# Editing a nanobody against a Paracoccus anti-sigma factor antagonist

Target, an anti-sigma factor antagonist from Paracoccus: MFRITRPAAGRSCEIRLRTGRLTATNATAFRDQVYDLIDQGEDRLVVDLAAVDFIDSTAISALVGVLKRLGMRGEIVLCGLSGSVAGMFRITRMDKVFPVFADCAAASAALRGRS

Starting nanobody: EVQLVESGGGVVQPGGSLRLSCAASGFTLSDTNIYWYRQAAGIERELIARIIAGIATNYVDSVKGRFTISRDNSENTMYLQMNSLRAEDTGLYYCAAGEGSIYSLGEADYWGQGTLVTVSS

Predicted structure:
């Protein structure tokens, strides 16, 4: 479902989705796996949605759940939103909730500058 | 022009209460995330409370249960209700607003000038 990478420069955890759809069929499982990472101490998350071309309200709820689990002690940023996914974020106002970057390199650089 | 103006700071004894207000002009608060920060002498400014787009309300552990952040969209004003105040709550309190903010990337687009809260016995 996704792949985890930890860049050498900094403490970020890059989570790259490897599915074209994040929906009710897989969003809860994704959320729960990210919860496990947070519970193990990952507190600077980059979620790469470049492979994802469709999301639904369950996917949105999953990302909000991750944000709430992190609270004030952690950060989640997004990157690689496709046109349709970016449109969904704009309609639901999730672009005001999550910082969005063009790619993982930009997202990771932003987190490094704020260590 | 865009402004955030804090008010309601003052001197209060331990165990007392204050309500801080932050009036926004030049933009609409209901369209933003809202934050309260504080800065004690010799310490970096810290985020203590936030509301993210009506989705999440968060507090740092040191104020959780004692402070409440809120917003009145009809008055374009945000508030911080501060109860059970302690000496360590003394400092400058800043309101802030913006989009896309998270804790360490939380670059608010707009900042107030600060209001002083002094908790002394």
């Amino acid at each position: 479902m996704f792949r985890i990478t930890r860049p050498a420069a900094g403490r970020s955890c890059e989570i790259r989705l490897r599915t074209g759809r994040l929906t009710a069929t897989n969003a809860t499982a994704f959320r729960d796996q990210v919860y496990d990472l947070i519970d193990q101490g990952e507190d600077r998350l980059v979620v790469d949605l470049a492979a994802v071309d469709f999301i639904d309200s369950t996917a949105i709820s999953a990302l909000v759940g991750v944000l709430k689990r992190l609270g004030m002690r952690g950060e989640i940023v997004l990157c690689g939103l496709s046109g349709s996914v970016a449109g969904m974020f704009r309609i639901t106002r999730m672009d005001k909730v999550f910082p969005v970057f063009a790619d993982c390199a930009a997202a990771s650089a932003a987190l490094r500058g704020r260590s | 022009e865009v402004q955030l103006v804090e008010s309601g700071g003052g001197v209060v004894q331990p165990g007392g209460s204050l309500r801080l207000s932050c009036a926004a002009s030049g933009f609409t608060l209901s369209d933003t995330n809202i934050y309260w920060y504080r800065q004690a002498a010799g310490i970096e400014r810290e985020l203590i409370a936030r509301i993210i787009a009506g989705i999440a309300t968060n507090y740092v552990d040191s104020v959780k249960g004692r402070f409440t952040i809120s917003r009145d969209n009809s008055e374009n004003t945000m508030y911080l209700q501060m109860n059970s105040l302690r000496a360590e709550d003394t400092g400058l309190y800043y309101c802030a607003a913006g989009e896309g903010s998270i804790y360490s990337l939380g670059e608010a687009d707009y900042w107030g000038q600060g209001t002083l809260v002094t908790v002394s016995s």

The site combined helices, strands and loops. The binder's CDR2 lay against target V64, K68, M72, M94 and V97, while CDR3 reached target E75, K96, P99, F101, A110, L111 and R114. Numbering is sequential along each chain and follows no antibody scheme.

All structures and binding outcomes here were predicted by a model, not measured in an assay. Each mutant was compared with the template, the best design at that point, and replaced it only if it did better.

## N58D and S104L

Our model suggested that N58D in CDR2 with S104L in CDR3 enhanced recognition of the target, and this mutant became the template. Binder D58 rested on target M72, as the asparagine had. Binder S104 had hydrogen-bonded to target E75, whereas leucine only grazed it. Packing on target M94 and L111 was also lost, so the contacts did not explain the gain, and neither edit could be credited alone.

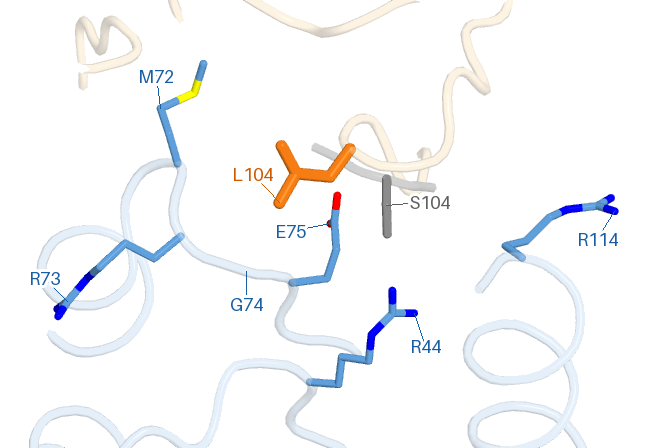
S104L, with the old side chain gray, the new one orange and target residues, including M72, G74 and E75, blue. Only one of the repeated predictions is pictured each time, with dashes for its possible hydrogen bonds; the description keeps to bonds found in a majority of the models.

## I55F and I102Y

The I55F/I102Y variant was predicted to lose affinity. In CDR2, I55 had packed on target V64 and V97 and made a backbone hydrogen bond to target K68; phenylalanine retained only V64. In CDR3, I102 had covered target E75, V77, P99 and F101, but tyrosine found no steady partner. The pose shifted, perhaps because one or both rings fitted poorly.

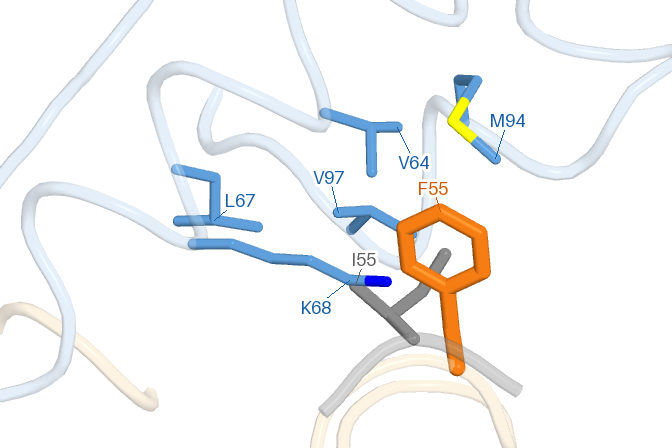
I55F beside target V64, K68 and V97.

## I102H

Carrying I102H, the binder was expected to attach about as firmly as the template, which kept its isoleucine. Of that residue's target partners, histidine retained only F101. Broad packing here was apparently dispensable in this template.

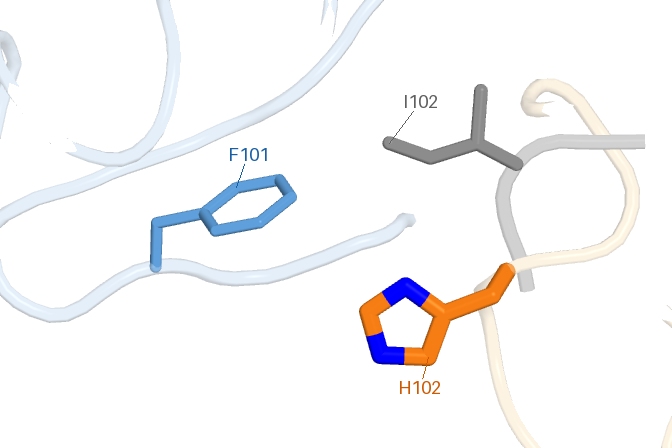
I102H beside target F101, with the old binder laid onto the new pose.

## G100M and L105Q

Our model suggested that G100M with L105Q, both in CDR3, greatly hindered recognition. Binder G100 had shared a backbone hydrogen bond with target K96, and L105 had leaned on target R114. The mutant could not be placed reliably. Methionine may have crowded the loop, or polar glutamine may have replaced leucine poorly.

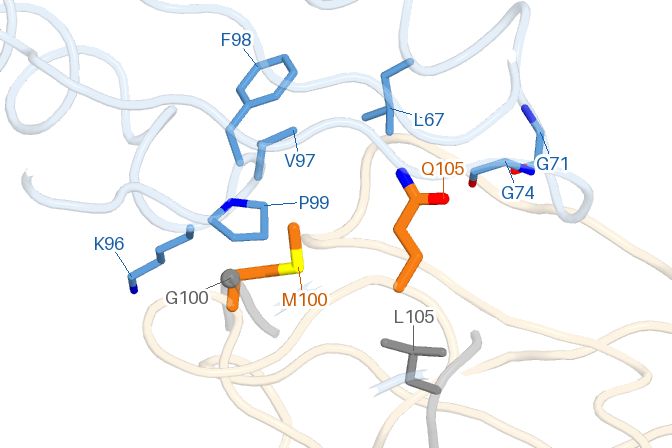
G100M and L105Q, shown with target K96, V97, F98 and P99.

## D31Q and I55E

The D31Q/I55E variant was predicted to lose much of its affinity, and no trustworthy pose emerged. D31 in CDR1 had only brushed target R93, whereas binder I55 had sat against target V64 and V97. Putting a charge beside those valines was a plausible cost, though the edits were not separated.

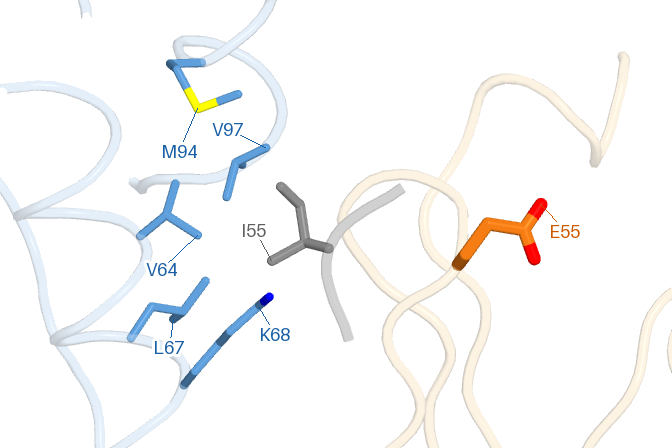
I55E near target V64, K68 and V97, with the variant laid onto the earlier design's pose.

## I102L

With I102L, the binder was expected to attach with roughly equal firmness, and the template stood. Leucine held on to target P99 but not E75, V77 or F101. Like histidine, it suggested that this position tolerated other medium-sized side chains.

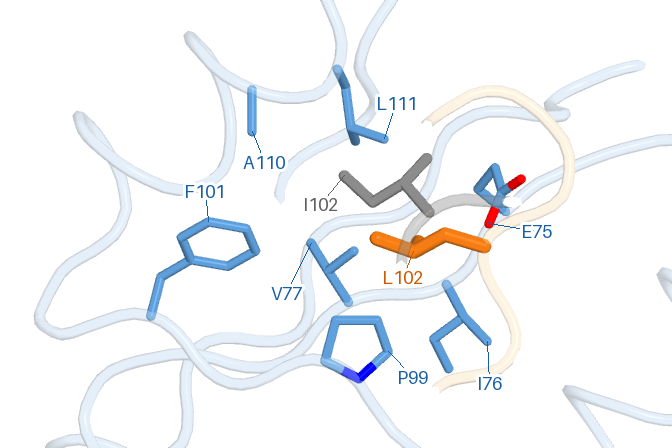
I102L among target E75, V77, P99 and F101.

## D58V

Our model suggested that D58V severely hindered recognition. The aspartate had packed on target M72, but valine left the binding mode uncertain. A hydrophobic neighbor thus did not guarantee that a hydrophobic residue would fit. Since asparagine and aspartate were both accommodated, the position may have needed polarity or no branching at the beta carbon.

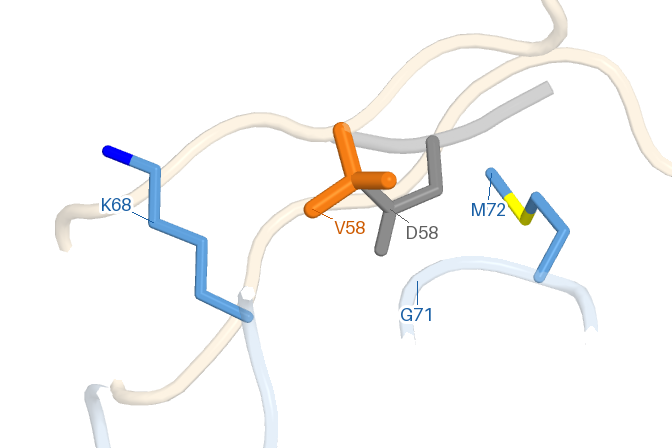
D58V beside target K68, G71 and M72.

## E99I and L105Y

The E99I/L105Y variant was predicted to keep about the same affinity and was not adopted. In CDR3, I99 packed on target K96 as glutamate had, presumably using the lysine's hydrocarbon stretch. Binder Y105 only skimmed target R114, where leucine had packed. Neither the charge at 99 nor that packing seemed essential, although opposing effects could have canceled.

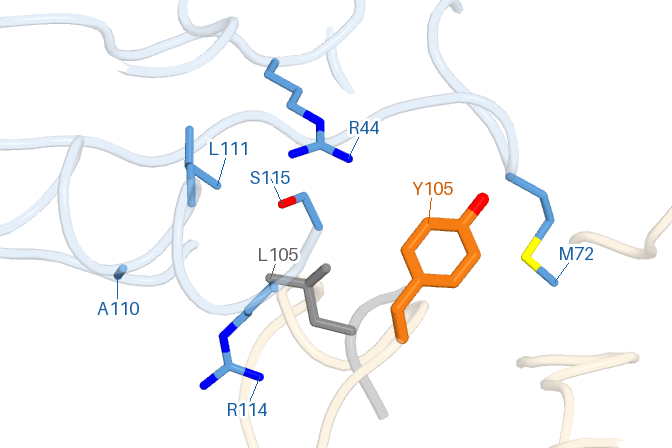
L105Y near target A110, L111 and R114.

## N33M and I55Q

Carrying N33M and I55Q, the binder was expected to attach far less firmly. N33 in CDR1 had hydrogen-bonded to the backbone of target K96, a role methionine is ill suited to fill. Glutamine brought a polar amide where binder I55 had met target V64 and V97. Either could have mattered, and there was no dependable pose to inspect.

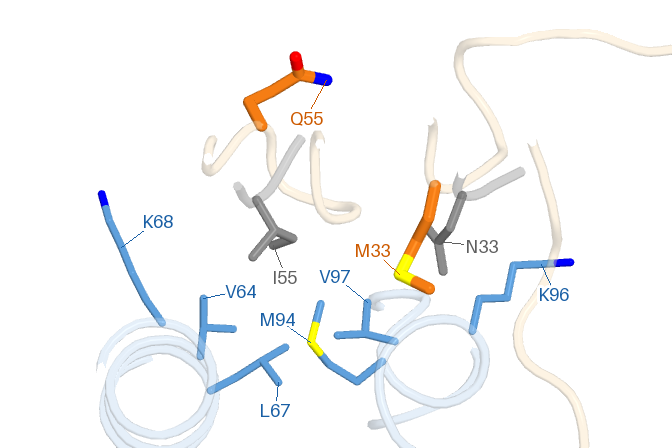
I55Q and N33M with target V64, K68, K96 and V97.

## R50H and L105F

Our model suggested that R50H with L105F strongly hindered recognition, leaving no convincing complex. R50 in CDR2 had hydrogen-bonded to the backbone of target G71 and lain along target M72, and histidine was probably too short to do the same. Phenylalanine replaced the leucine against target R114. The earlier tolerance of tyrosine there pointed toward R50H, without proving it responsible.

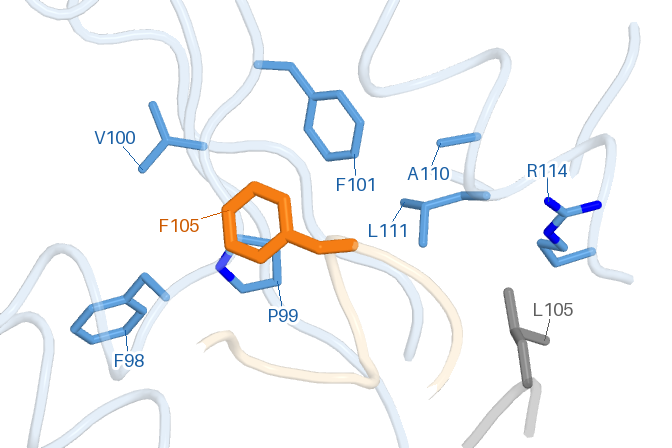
L105F near target F101, L111 and R114, with the variant laid onto the earlier design's pose.

## D31Y and Y59F

The D31Y/Y59F variant suffered a large loss of predicted affinity and had no reliable placement. Binder D31 had made only glancing contact with target R93, as had Y59 in CDR2 with target M72. Such faint contacts did not account for the result.

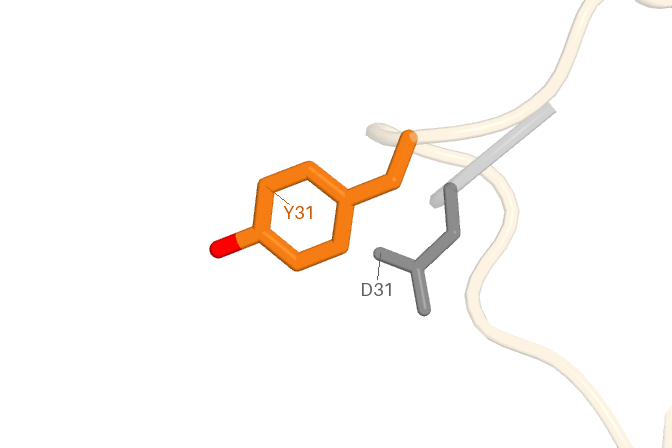
D31Y, with no target residue close enough to be drawn.

## Y103P

Carrying Y103P in CDR3, the binder was expected to attach far more firmly, and it became the template. The tyrosine's backbone had hydrogen-bonded to target E75, which proline hardly touched. However, binder I102 gained packing on target A110, and binder L105 on target L111. Proline restricts backbone rotation, so it may have shaped the loop to present these neighbors to the target helix.

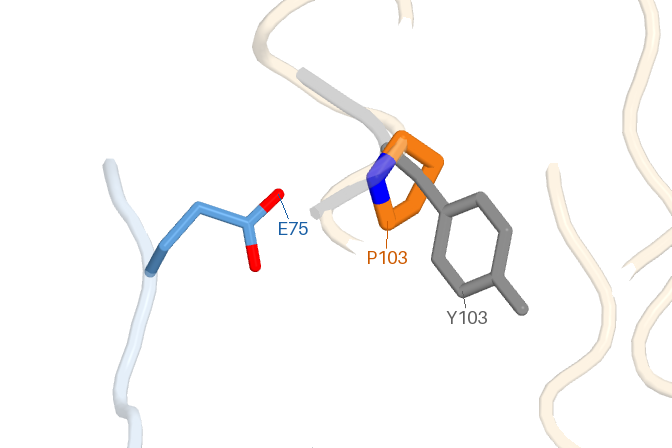
Y103P beside target E75.

## D58T and I102G

Our model suggested that D58T with I102G greatly hindered recognition, and the pose became uncertain. Binder D58 had rested on target G71 and M72, while I102 had spanned target E75, V77, P99, F101, A110 and L111. Glycine removed that side chain entirely, and threonine introduced a beta branch at 58, as valine had. Either could have caused the loss.

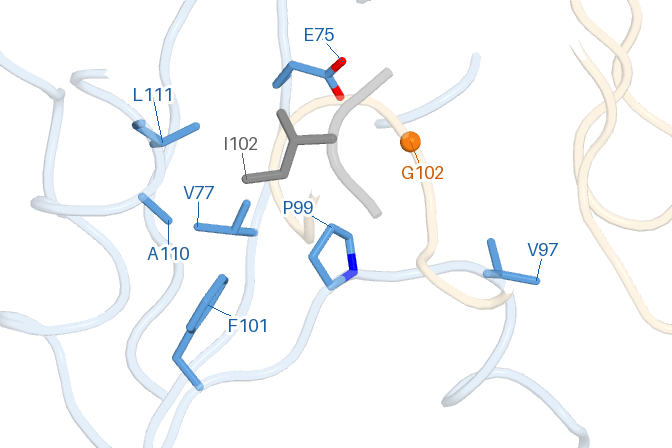
I102G near target V77, P99, F101 and L111, with the variant laid onto the earlier design's pose.

## L104W

The L104W variant was predicted to lose a great deal of affinity. By now, binder L104 packed on target M72, G74 and E75, with a backbone hydrogen bond to E75. Tryptophan kept only the E75 packing, and binder L105 lost target L111, although binder V60 gained target M72. The indole was probably too bulky to nestle against this target loop.

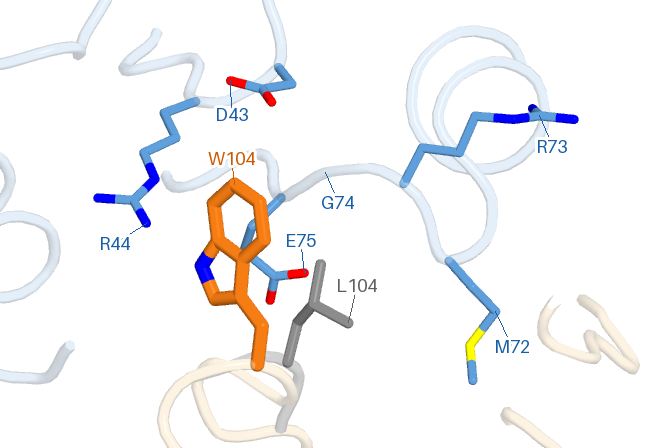
L104W beside target M72, G74 and E75.

## G54D and G100P

With G54D and G100P, the binder was expected to attach more firmly, and both edits entered the template. Position 54 in CDR2 had no steady target contact before or after. At 100, proline traded glycine's backbone hydrogen bond with target K96 for packing along target K96, V97, F98 and P99.

Binder P103 also settled onto target E75, while binder I55, E99 and I102 lost packing on target V97, K96 and P99, respectively. The proline's new packing offered a plausible explanation, but its effect was not isolated from G54D.

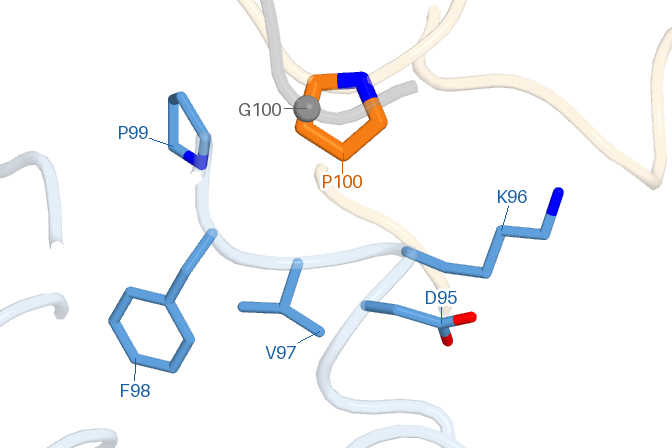
G100P beside target K96, V97, F98 and P99.

## P100V

Our model suggested that P100V hindered recognition, so proline stayed. Valine gave up the ring's packing and merely brushed target D95 and K96. Binder E99 lost its salt bridge to target K96, and packing on target L67 and E75 diminished.

New hydrogen bonds from binder S101 to target K96 and V97, and a salt bridge from binder D61 to target R73, apparently did not compensate. Proline's shape or rigidity seemed to matter beyond its hydrophobicity.

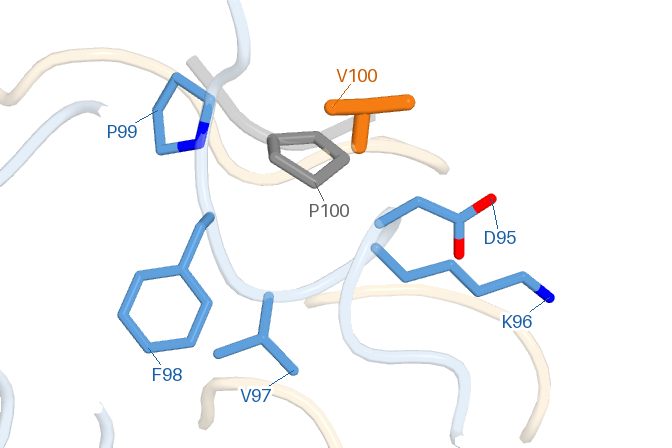
P100V beside target D95, K96 and V97.

## The design with G54D, N58D, G100P, Y103P and S104L

The best design, predicted to bind far better than the start: EVQLVESGGGVVQPGGSLRLSCAASGFTLSDTNIYWYRQAAGIERELIARIIADIATDYVDSVKGRFTISRDNSENTMYLQMNSLRAEDTGLYYCAAGEPSIPLLGEADYWGQGTLVTVSS

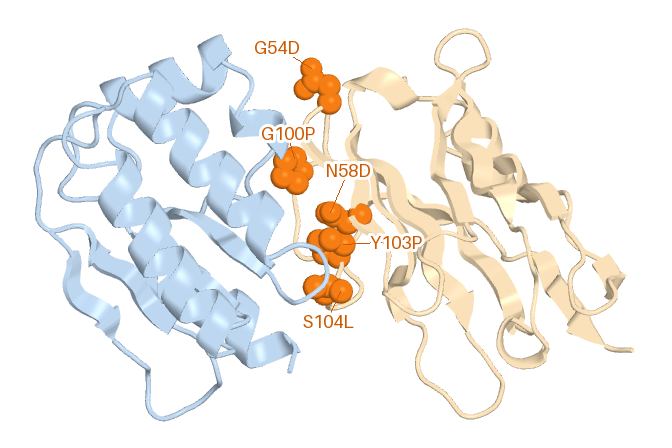
The final complex, with the target pale blue, the binder pale orange and side chains that differ from the start as orange spheres.

## What the predictions favored

In the confidently modeled final interface, binder L47, R50, D58 and L104 gathered around target M72. The predictions favored a long arginine at 50, a small polar residue without beta branching at 58, and leucine at 104. Nearby, binder I52 packed on target L67 and V97, and I55 bonded through its backbone to target K68. Binder N33 hydrogen-bonded to the backbone of target K96, while E99 and E107 formed salt bridges with target K96 and R114, though the charge at 99 appeared replaceable.

In CDR3, the predictions favored prolines at 100 and 103, with medium-sized hydrophobic residues at 102 and 105 facing target L111. They argued most directly against valine at 58 or 100 and tryptophan at 104. Paired edits also cautioned, less conclusively, against polar or aromatic residues at 55, glycine or tyrosine at 102, and replacing binder D31, N33, R50 or Y59.